Client: Which surface of the target does this antibody Fv cover?

Consultant: A mostly helical face of a hemerythrin-like domain-containing protein from Candidatus Campbellbacteria. It includes an acidic helix, an adjoining hydrophobic patch, a loop and the N-terminus.

Client: Here is the target: MMLIKWKEEYSVNVKEIDEQHQHLISMINQLYKNISNVSLDEILLAQTLDELIEFAKNHFGTEEKYFDKFGYPEAEHHKSIHRLFTEKISLFKEGYKNKKVKISFDLIDFLEDWFLNHLASEDKKYTKFFNEHGLY

And the starting Fv: VH: EVKLEESGGGLVQPGGSMKLSCVASGFTFSNRTMNWVRQSPEKGLEWVAEIAKKADGYGTHYAESVKGRFTISRDDSKSSVYLQMNNLRPEDTGIYYCTRGLGKIILYWGQGTLVTVSA VL: DIVLTQSPASLAVSLGQRATISCRASESLLDDNIYFLNWFQQKPGQPPKLLIYSGANLESGVPARFSGSGSGTDFSLNIHPMEEDDIAMYFCQQNLELPFTFGGGTKLEIK

This is the structural model for those sequences.
Amino acid sequence: MMLIKWKEEYSVNVKEIDEQHQHLISMINQLYKNISNVSLDEILLAQTLDELIEFAKNHFGTEEKYFDKFGYPEAEHHKSIHRLFTEKISLFKEGYKNKKVKISFDLIDFLEDWFLNHLASEDKKYTKFFNEHGLY
Amino acid sequence: EVKLEESGGGLVQPGGSMKLSCVASGFTFSNRTMNWVRQSPEKGLEWVAEIAKKADGYGTHYAESVKGRFTISRDDSKSSVYLQMNNLRPEDTGIYYCTRGLGKIILYWGQGTLVTVSA
Amino acid sequence: DIVLTQSPASLAVSLGQRATISCRASESLLDDNIYFLNWFQQKPGQPPKLLIYSGANLESGVPARFSGSGSGTDFSLNIHPMEEDDIAMYFCQQNLELPFTFGGGTKLEIK
């Protein structure tokens, strides 16, 4: 069962970035499936989360590369939003490694809310700018 | 922190009408399906209605016992979901909870608002 | 509609002992390797709170003395050791299909 279904309204009209967004959504859906499974595999769950975090950082890097390449006017604001997410998820990961927190529905709820809102708000702001610089 | 706060309950006579409200905070309201669940001593917990998120076209579903009498609606600009209840019956008496899920899992509940349908 | 038959309706258990609550579904709750059976705890004057999901998985912050088991149509909630904080109503709930339905509840008390 999918938690999030890709919708055309999520597109930022840049193929590489849309593919990365779809992959992030699929990884969130996989976390939801793994945590809901009758045979809960905590190792697989943690591995899936680690892969999601690493992919998210690479995705942020892709966006920030284009911000710098084209001189996106809102680059510093957008990068600060990426840094806040990265800091929050790093604190969670540290707590998880130290067995002070566990991967739960609250984490998946946060990930869904954050990414969907980020896609619909901050990432849509660069669509026109990237397209004007020839990035599709 | 997710918070759901219901209001609008009270005493009403059979055949009467009432509108419940639920104000939400702590999440992006337009991205979430919202539900009403009621509880009575006689029937226990009963799911009542759902309204889908914006991306899913705001589709609605109702328990058979309330179809045609109850209408769920939402105002995303006010982070609010509503339940309009018409032609109320004594068996509609109960505590009405606003709920929000993560997918099919009911994860968050409000404190509830009491509706009493009595002559 | 899927009917959930919960038993017993009332249960008194001594401190430190095991409480067992049963829930039987009118049809299988297994789909796509997920058991669509959840357990909620409701303390007096409070809304229900998710306790166990997908048959046996503990929600975050739930003490390890709670456990769920079962398969298909027959599910159980166990509390061991029983503590005073566990006095509450307990409900099973299916989320396989609309309308989502609940068991009739079990009132758990200290003997």
């Amino acid at each position: 069962m999918m938690l999030i279904k890709w919708k055309e309204e999520y597109s930022v009209n840049v193929k590489e970035i849309d593919e990365q967004h779809q992959h992030l959504i699929s990884m969130i859906n996989q976390l939801y499936k793994n945590i809901s499974n009758v045979s809960l595999d905590e190792i697989l769950l943690a591995q899936t989360l680690d892969e999601l975090i690493e992919f998210a950082k690479n995705h942020f890097g892709t966006e920030e590369k284009y911000f710098d390449k084209f001189g996106y006017p809102e680059a510093e604001h957008h990068k600060s939003i990426h840094r806040l997410f990265t800091e929050k998820i790093s604190l969670f990961k540290e707590g998880y490694k130290n067995k002070k927190v566990k991967i739960s529905f609250d984490l998946i709820d946060f990930l869904e809310d954050w990414f969907l809102n980020h896609l619909a708000s901050e990432d849509k702001k660069y669509t026109k700018f990237f397209n004007e610089h020839g990035l599709y | 922190e997710v918070k759901l706060e219901e209001s609008g309950g009270g005493l009403v006579q059979p055949g009467g009408s009432m509108k419940l409200s639920c104000v939400a905070s702590g999440f992006t309201f337009s991205n979430r399906t919202m539900n009403w669940v009621r509880q009575s001593p006689e029937k226990g917990l009963e799911w009542v209605a759902e309204i889908a998120k914006k991306a899913d076209g705001y589709g609605t579903h109702y328990a058979e016992s309330v179809k045609g009498r109850f209408t769920i609606s939402r105002d995303d600009s006010k982070s609010s979901v509503y339940l309009q209840m018409n032609n109320l019956r004594p068996e509609d008496t109960g505590i009405y909870y606003c709920t929000r899920g993560l997918g099919k899992i009911i994860l968050y509940w409000g404190q509830g608002t009491l509706v009493t349908v009595s002559a | 509609d899927i009917v959930l038959t919960q038993s017993p309706a009332s249960l008194a258990v001594s401190l430190g002992q095991r409480a067992t609550i049963s829930c039987r579904a009118s049809e299988s709750l297994l789909d796509d390797n997920i058991y669509f059976l959840n357990w909620f705890q409701q303390k007096p004057g409070q809304p229900p709170k998710l306790l166990i999901y997908s048959g046996a998985n503990l929600e975050s912050g739930v003490p390890a003395r709670f456990s769920g088991s079962g398969s298909g149509t027959d599910f159980s909630l166990n509390i061991h050791p029983m503590e005073e904080d566990d006095i509450a109503m307990y409900f099973c709930q299916q989320n396989l299909e609309l309308p989502f339905t609940f068991g009739g509840g079990t009132k758990l008390e200290i003997k």

Consultant: Every structure, gain, loss and tie here is a computational estimate, not a measurement. Numbering runs sequentially along each chain. Binder residues carry VH or VL; the others are the target's.

Client: What does VH T28R + L102P do?

Consultant: Predicted affinity is about the same, so the parent sequence, our running best, stays. VH Leu102 lies against Leu3, Tyr32, Phe105, Ile108 and Asp109, while proline keeps only Phe105 and Asp109. VH Arg28 trades one hydrogen bond to Asp113 for bonding and packing with Asn117, which may compensate.

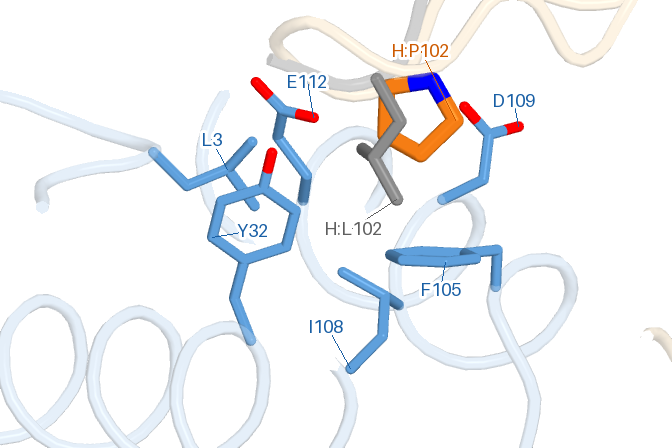
VH L102P near target Tyr32, Phe105 and Asp109, with the old side chain gray, the new one orange and target residues blue. Throughout, dashed lines are the polar contacts of just the one model drawn; some don't hold up in repeat predictions, and the text doesn't count them.

Client: And VH R32K + K104L?

Consultant: The prediction is level, and neither change is kept. VH Lys32 retains the salt bridges to Asp109 and Glu112 but loses arginine's hydrogen bond to the Asp109 backbone, so charge may be what matters most there. VH Leu104 gives up contact with Met1, while VH Lys53 gains a bridge to Glu112.

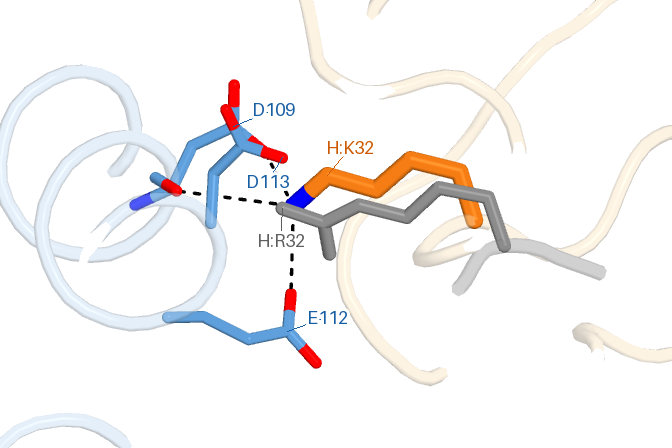
VH R32K beside target Asp109, Glu112 and Asp113.

Client: What about VL Y53H + E59V?

Consultant: Predicted affinity is higher, and this becomes the parent sequence. VL Glu59 sits near the similarly charged Asp106, whereas valine makes no lasting contact. In the framework, VL His53 still rests on Ile35 and Phe105, without tyrosine's hydrogen bond to the Ile35 backbone. Relief of repulsion is plausible, though neither change is tested alone.

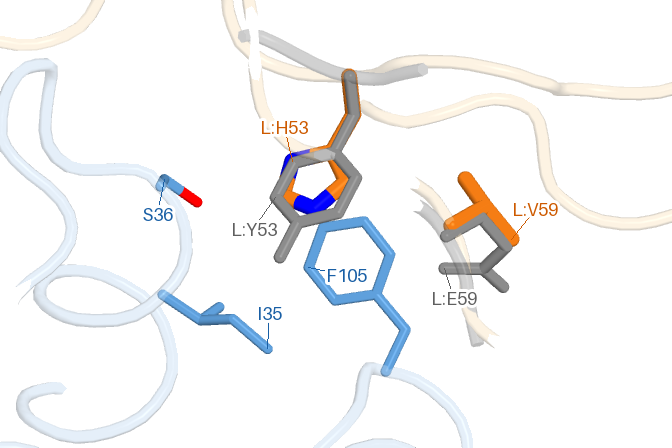
VL Y53H + E59V with target Ile35, Ser36 and Phe105.

Client: How does VH K104R + VL N57R + VL V59Q fare?

Consultant: It comes out ahead in the prediction, and all three changes carry forward. In CDR-L2, VL Arg57 keeps asparagine's hydrogen bonds to the backbone of Ile35 and Asn37 and adds one to Val38. VL Gln59 and VL Ser60 both gain hydrogen bonds to Asp106. VH Arg104, like the lysine, only grazes Tyr32. The added bonds may outweigh a few contacts lost elsewhere, but the credit belongs to the set.

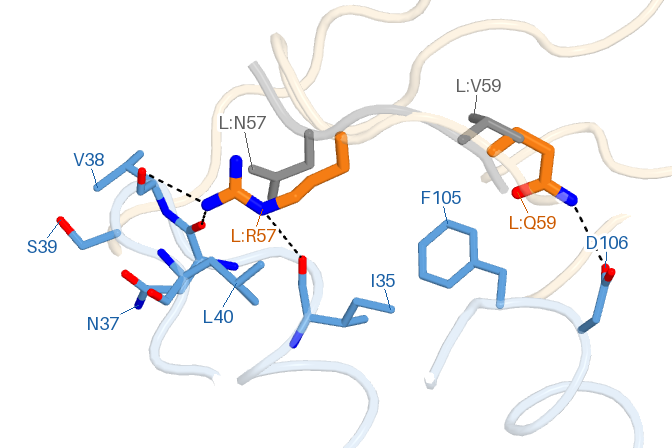
VL N57R + V59Q with target Ile35, Asn37, Val38 and Asp106.

Client: What happens with VH G103S + VL Y35I + VL S60D?

Consultant: This step is predicted to destabilize the complex and is dropped. VL Asp60 replaces a hydrogen bond to Asp106 with a like charge, a likely cost. VL Ile35 still meets Val38, and VH Ser103 only brushes Leu3 and Tyr32, though either could contribute.

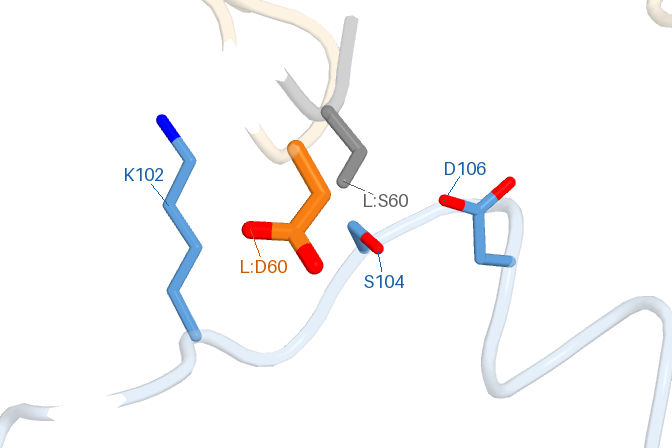
VL S60D near target Lys102, Ser104 and Asp106.

Client: And VH F27L + N31A?

Consultant: Predicted affinity is far lower, so the parent sequence stands. In CDR-H1, VH Ala31 loses asparagine's packing against Leu116, while VH Leu27 makes more contact with Asp113. Other contacts are gained too, so the interface hardly explains a drop this large. The original residues may help shape the loop.

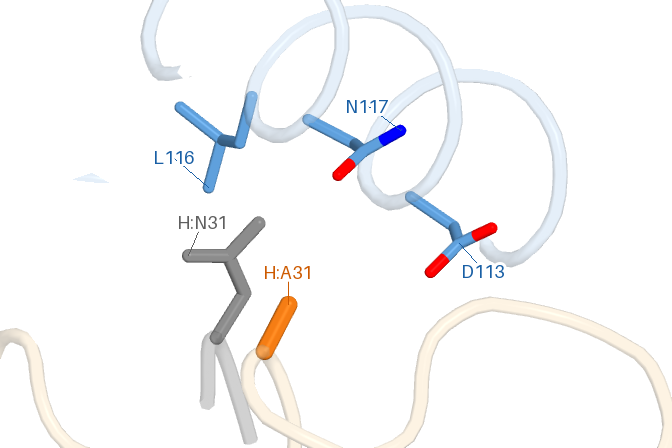
VH N31A near target Asp113, Leu116 and Asn117.

Client: What does VH K53R + G57D + I106L give?

Consultant: A tie in the prediction, with nothing kept. VH Arg53 turns lysine's glancing contacts into a salt bridge with Glu112 and a hydrogen bond to the Leu3 backbone, but VH Ala55 loses Tyr10. The other two positions have no stable target contact before or after.

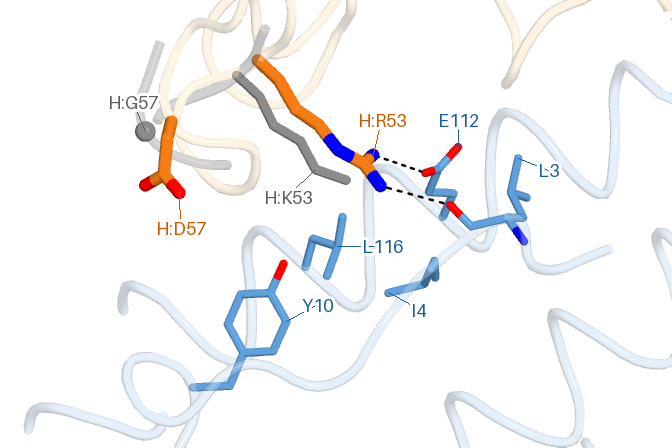
VH K53R + G57D with target Leu3, Tyr10 and Glu112.

Client: How about VL I34T?

Consultant: Predicted affinity is essentially unchanged, and isoleucine stays. The smaller threonine keeps Ser36 and lets go of Met1, suggesting that this particular contact adds little.

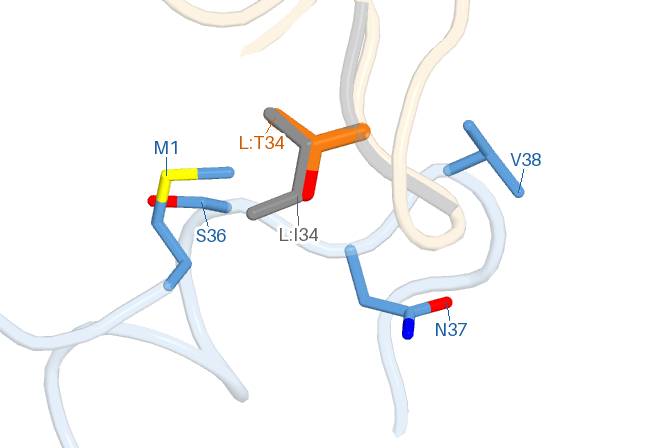
VL I34T beside target Met1 and Ser36.

Client: And VH I105T?

Consultant: It is predicted to stabilize the complex and joins the parent sequence. Both side chains lie against Phe105 from CDR-H3. Nearby, VH Leu107 regains contact with that ring, while VH Tyr108 loses its hydrogen bond to Asp109. The gain belongs to this single change, perhaps because a smaller residue lets the loop settle around Phe105.

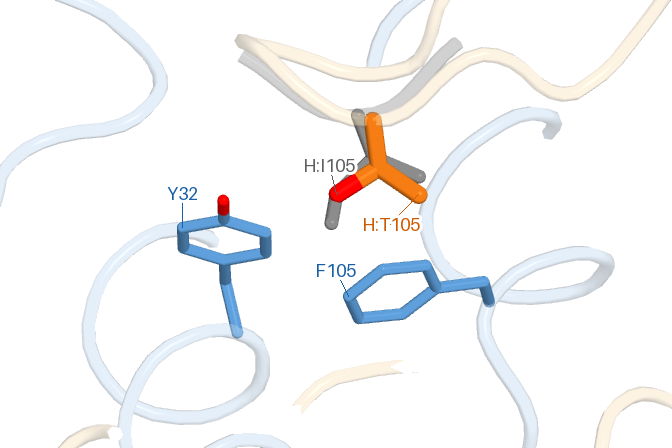
VH I105T with target Tyr32 and Phe105.

Client: What does VL D32E do?

Consultant: It comes out even in the prediction and is not adopted. Glutamate preserves the hydrogen bond to the Met1 backbone and adds packing there, but loses the salt bridge to Lys33. These effects may cancel.

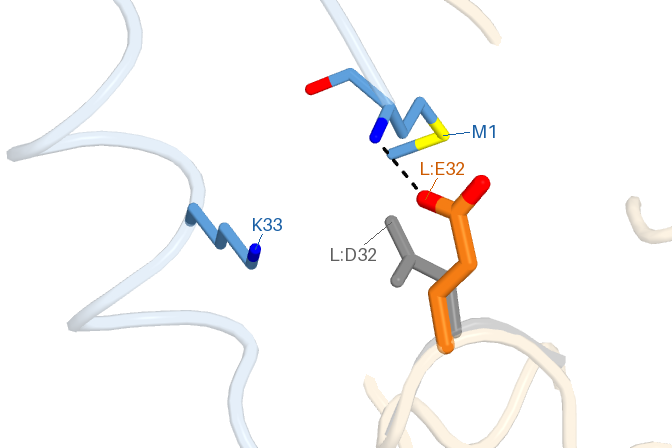
VL D32E near target Met1 and Lys33.

Client: What about VH F27Y + VL N33P + VL F36I?

Consultant: It comes out behind in the prediction and is set aside. VL Pro33 keeps the backbone bond with Val38 and adds packing against Lys33 and Asn37, while VH Tyr27 still just skims Asp113. However, VL Ile36 loses Met1, as does VL Asp32, and CDR-H3 sheds contacts with Tyr32 and Phe105. Those losses may be responsible.

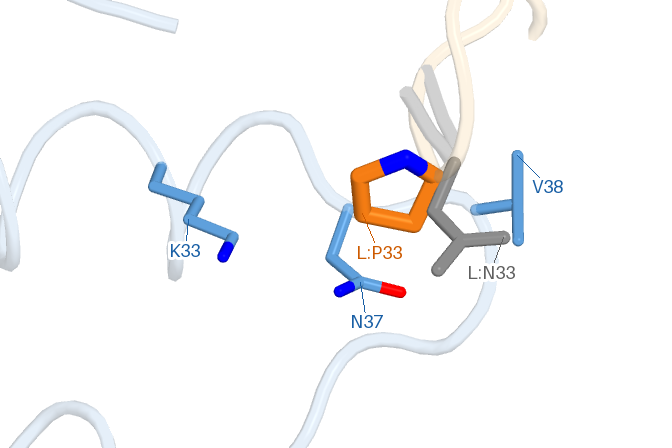
VL N33P with target Lys33, Asn37 and Val38.

Client: And VH L102W + VL N33K?

Consultant: Predicted affinity is much lower, and both are discarded. The contacts don't explain it: VH Trp102 retains leucine's partners and adds a hydrogen bond to Glu112, and VL Lys33 keeps the backbone bond to Val38. Tryptophan might crowd the patch, or the new lysine might repel target Lys33.

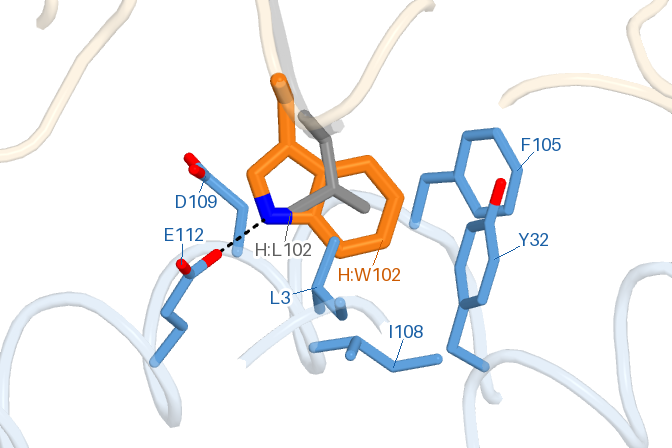
VH L102W among target Leu3, Tyr32, Phe105, Ile108 and Glu112.

Client: How does VH G103A + VL G55A + VL Q59V fare?

Consultant: This step is predicted to destabilize the complex, so the parent sequence remains. VL Val59 cannot make glutamine's hydrogen bond to Asp106. VH Ala103 scarcely reaches Leu3 and Tyr32, and VL Ala55 has no steady partner, but replacing glycines could also strain the loops.

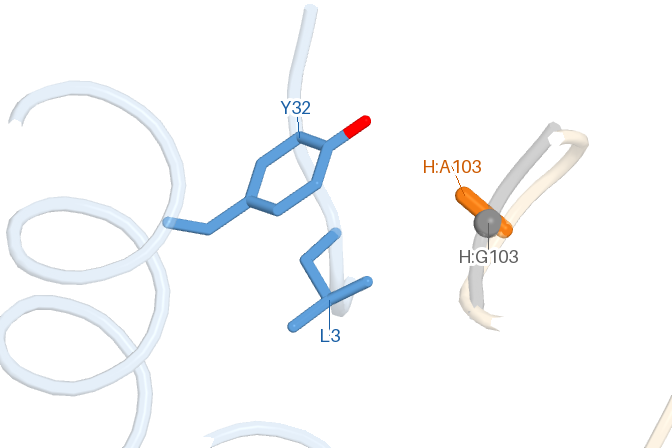
VH G103A near target Leu3 and Tyr32.

Client: What about VH R104I + VL D32S?

Consultant: The predicted effect is neutral, and neither is kept. VH Ile104 contacts Met1, as arginine does in the parent sequence. VL Ser32 loses the bonds to Met1 and Lys33, which therefore seem dispensable in this pairing.

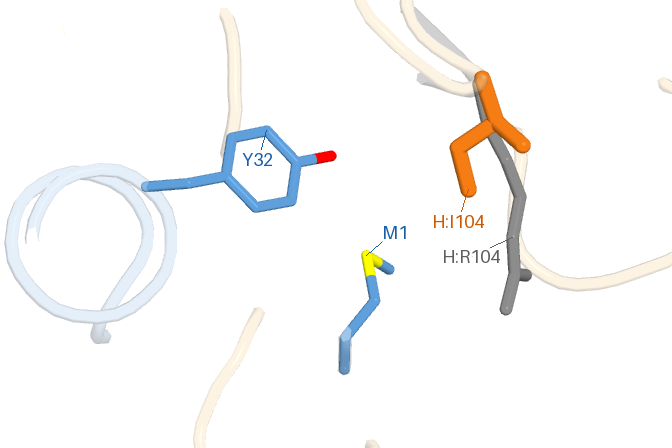
VH R104I beside target Met1 and Tyr32.

Client: Which design is best overall?

Consultant: The one carrying VH K104R + I105T and VL Y53H + N57R + E59Q. Its predicted affinity is far higher than the starting Fv's, and its interface is modelled with confidence.

Its sequence is: VH: EVKLEESGGGLVQPGGSMKLSCVASGFTFSNRTMNWVRQSPEKGLEWVAEIAKKADGYGTHYAESVKGRFTISRDDSKSSVYLQMNNLRPEDTGIYYCTRGLGRTILYWGQGTLVTVSA VL: DIVLTQSPASLAVSLGQRATISCRASESLLDDNIYFLNWFQQKPGQPPKLLIHSGARLQSGVPARFSGSGSGTDFSLNIHPMEEDDIAMYFCQQNLELPFTFGGGTKLEIK

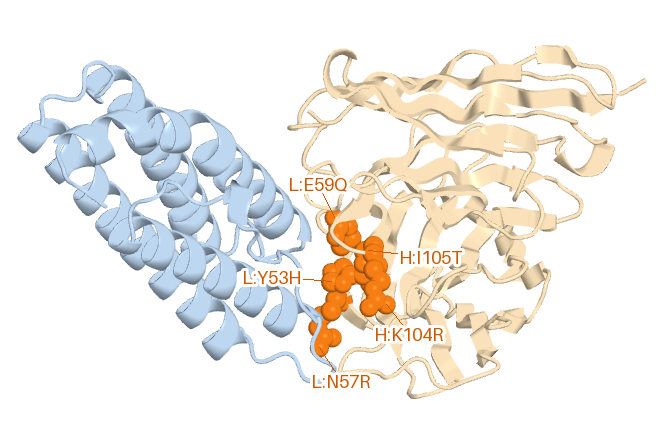
The whole final complex, with the target pale blue, the binder pale orange and side chains that differ from the start as orange spheres.

Client: So what does this target want from a binder?

Consultant: The predictions favor positive charge facing Asp109 and Glu112, supplied by VH Arg32 and VH Arg100, and neutral hydrogen bond donors facing Asp106, supplied by VL Gln59 and VL Ser60. The hydrophobic patch around Phe105 takes moderately sized side chains: VH Leu102, VH Thr105 and VH Leu107. The backbone from Ile35 to Val38 suits a long donor such as VL Arg57. VH 104, VL 32 and VL 34 appear tolerant.

They argue against acids at VL 59 or VL 60. They also suggest caution with bulk at VH 102, and with replacing VH Phe27, VH Asn31, VH Gly103, VL Asn33 or VL Phe36, although all these warnings rest on combined changes.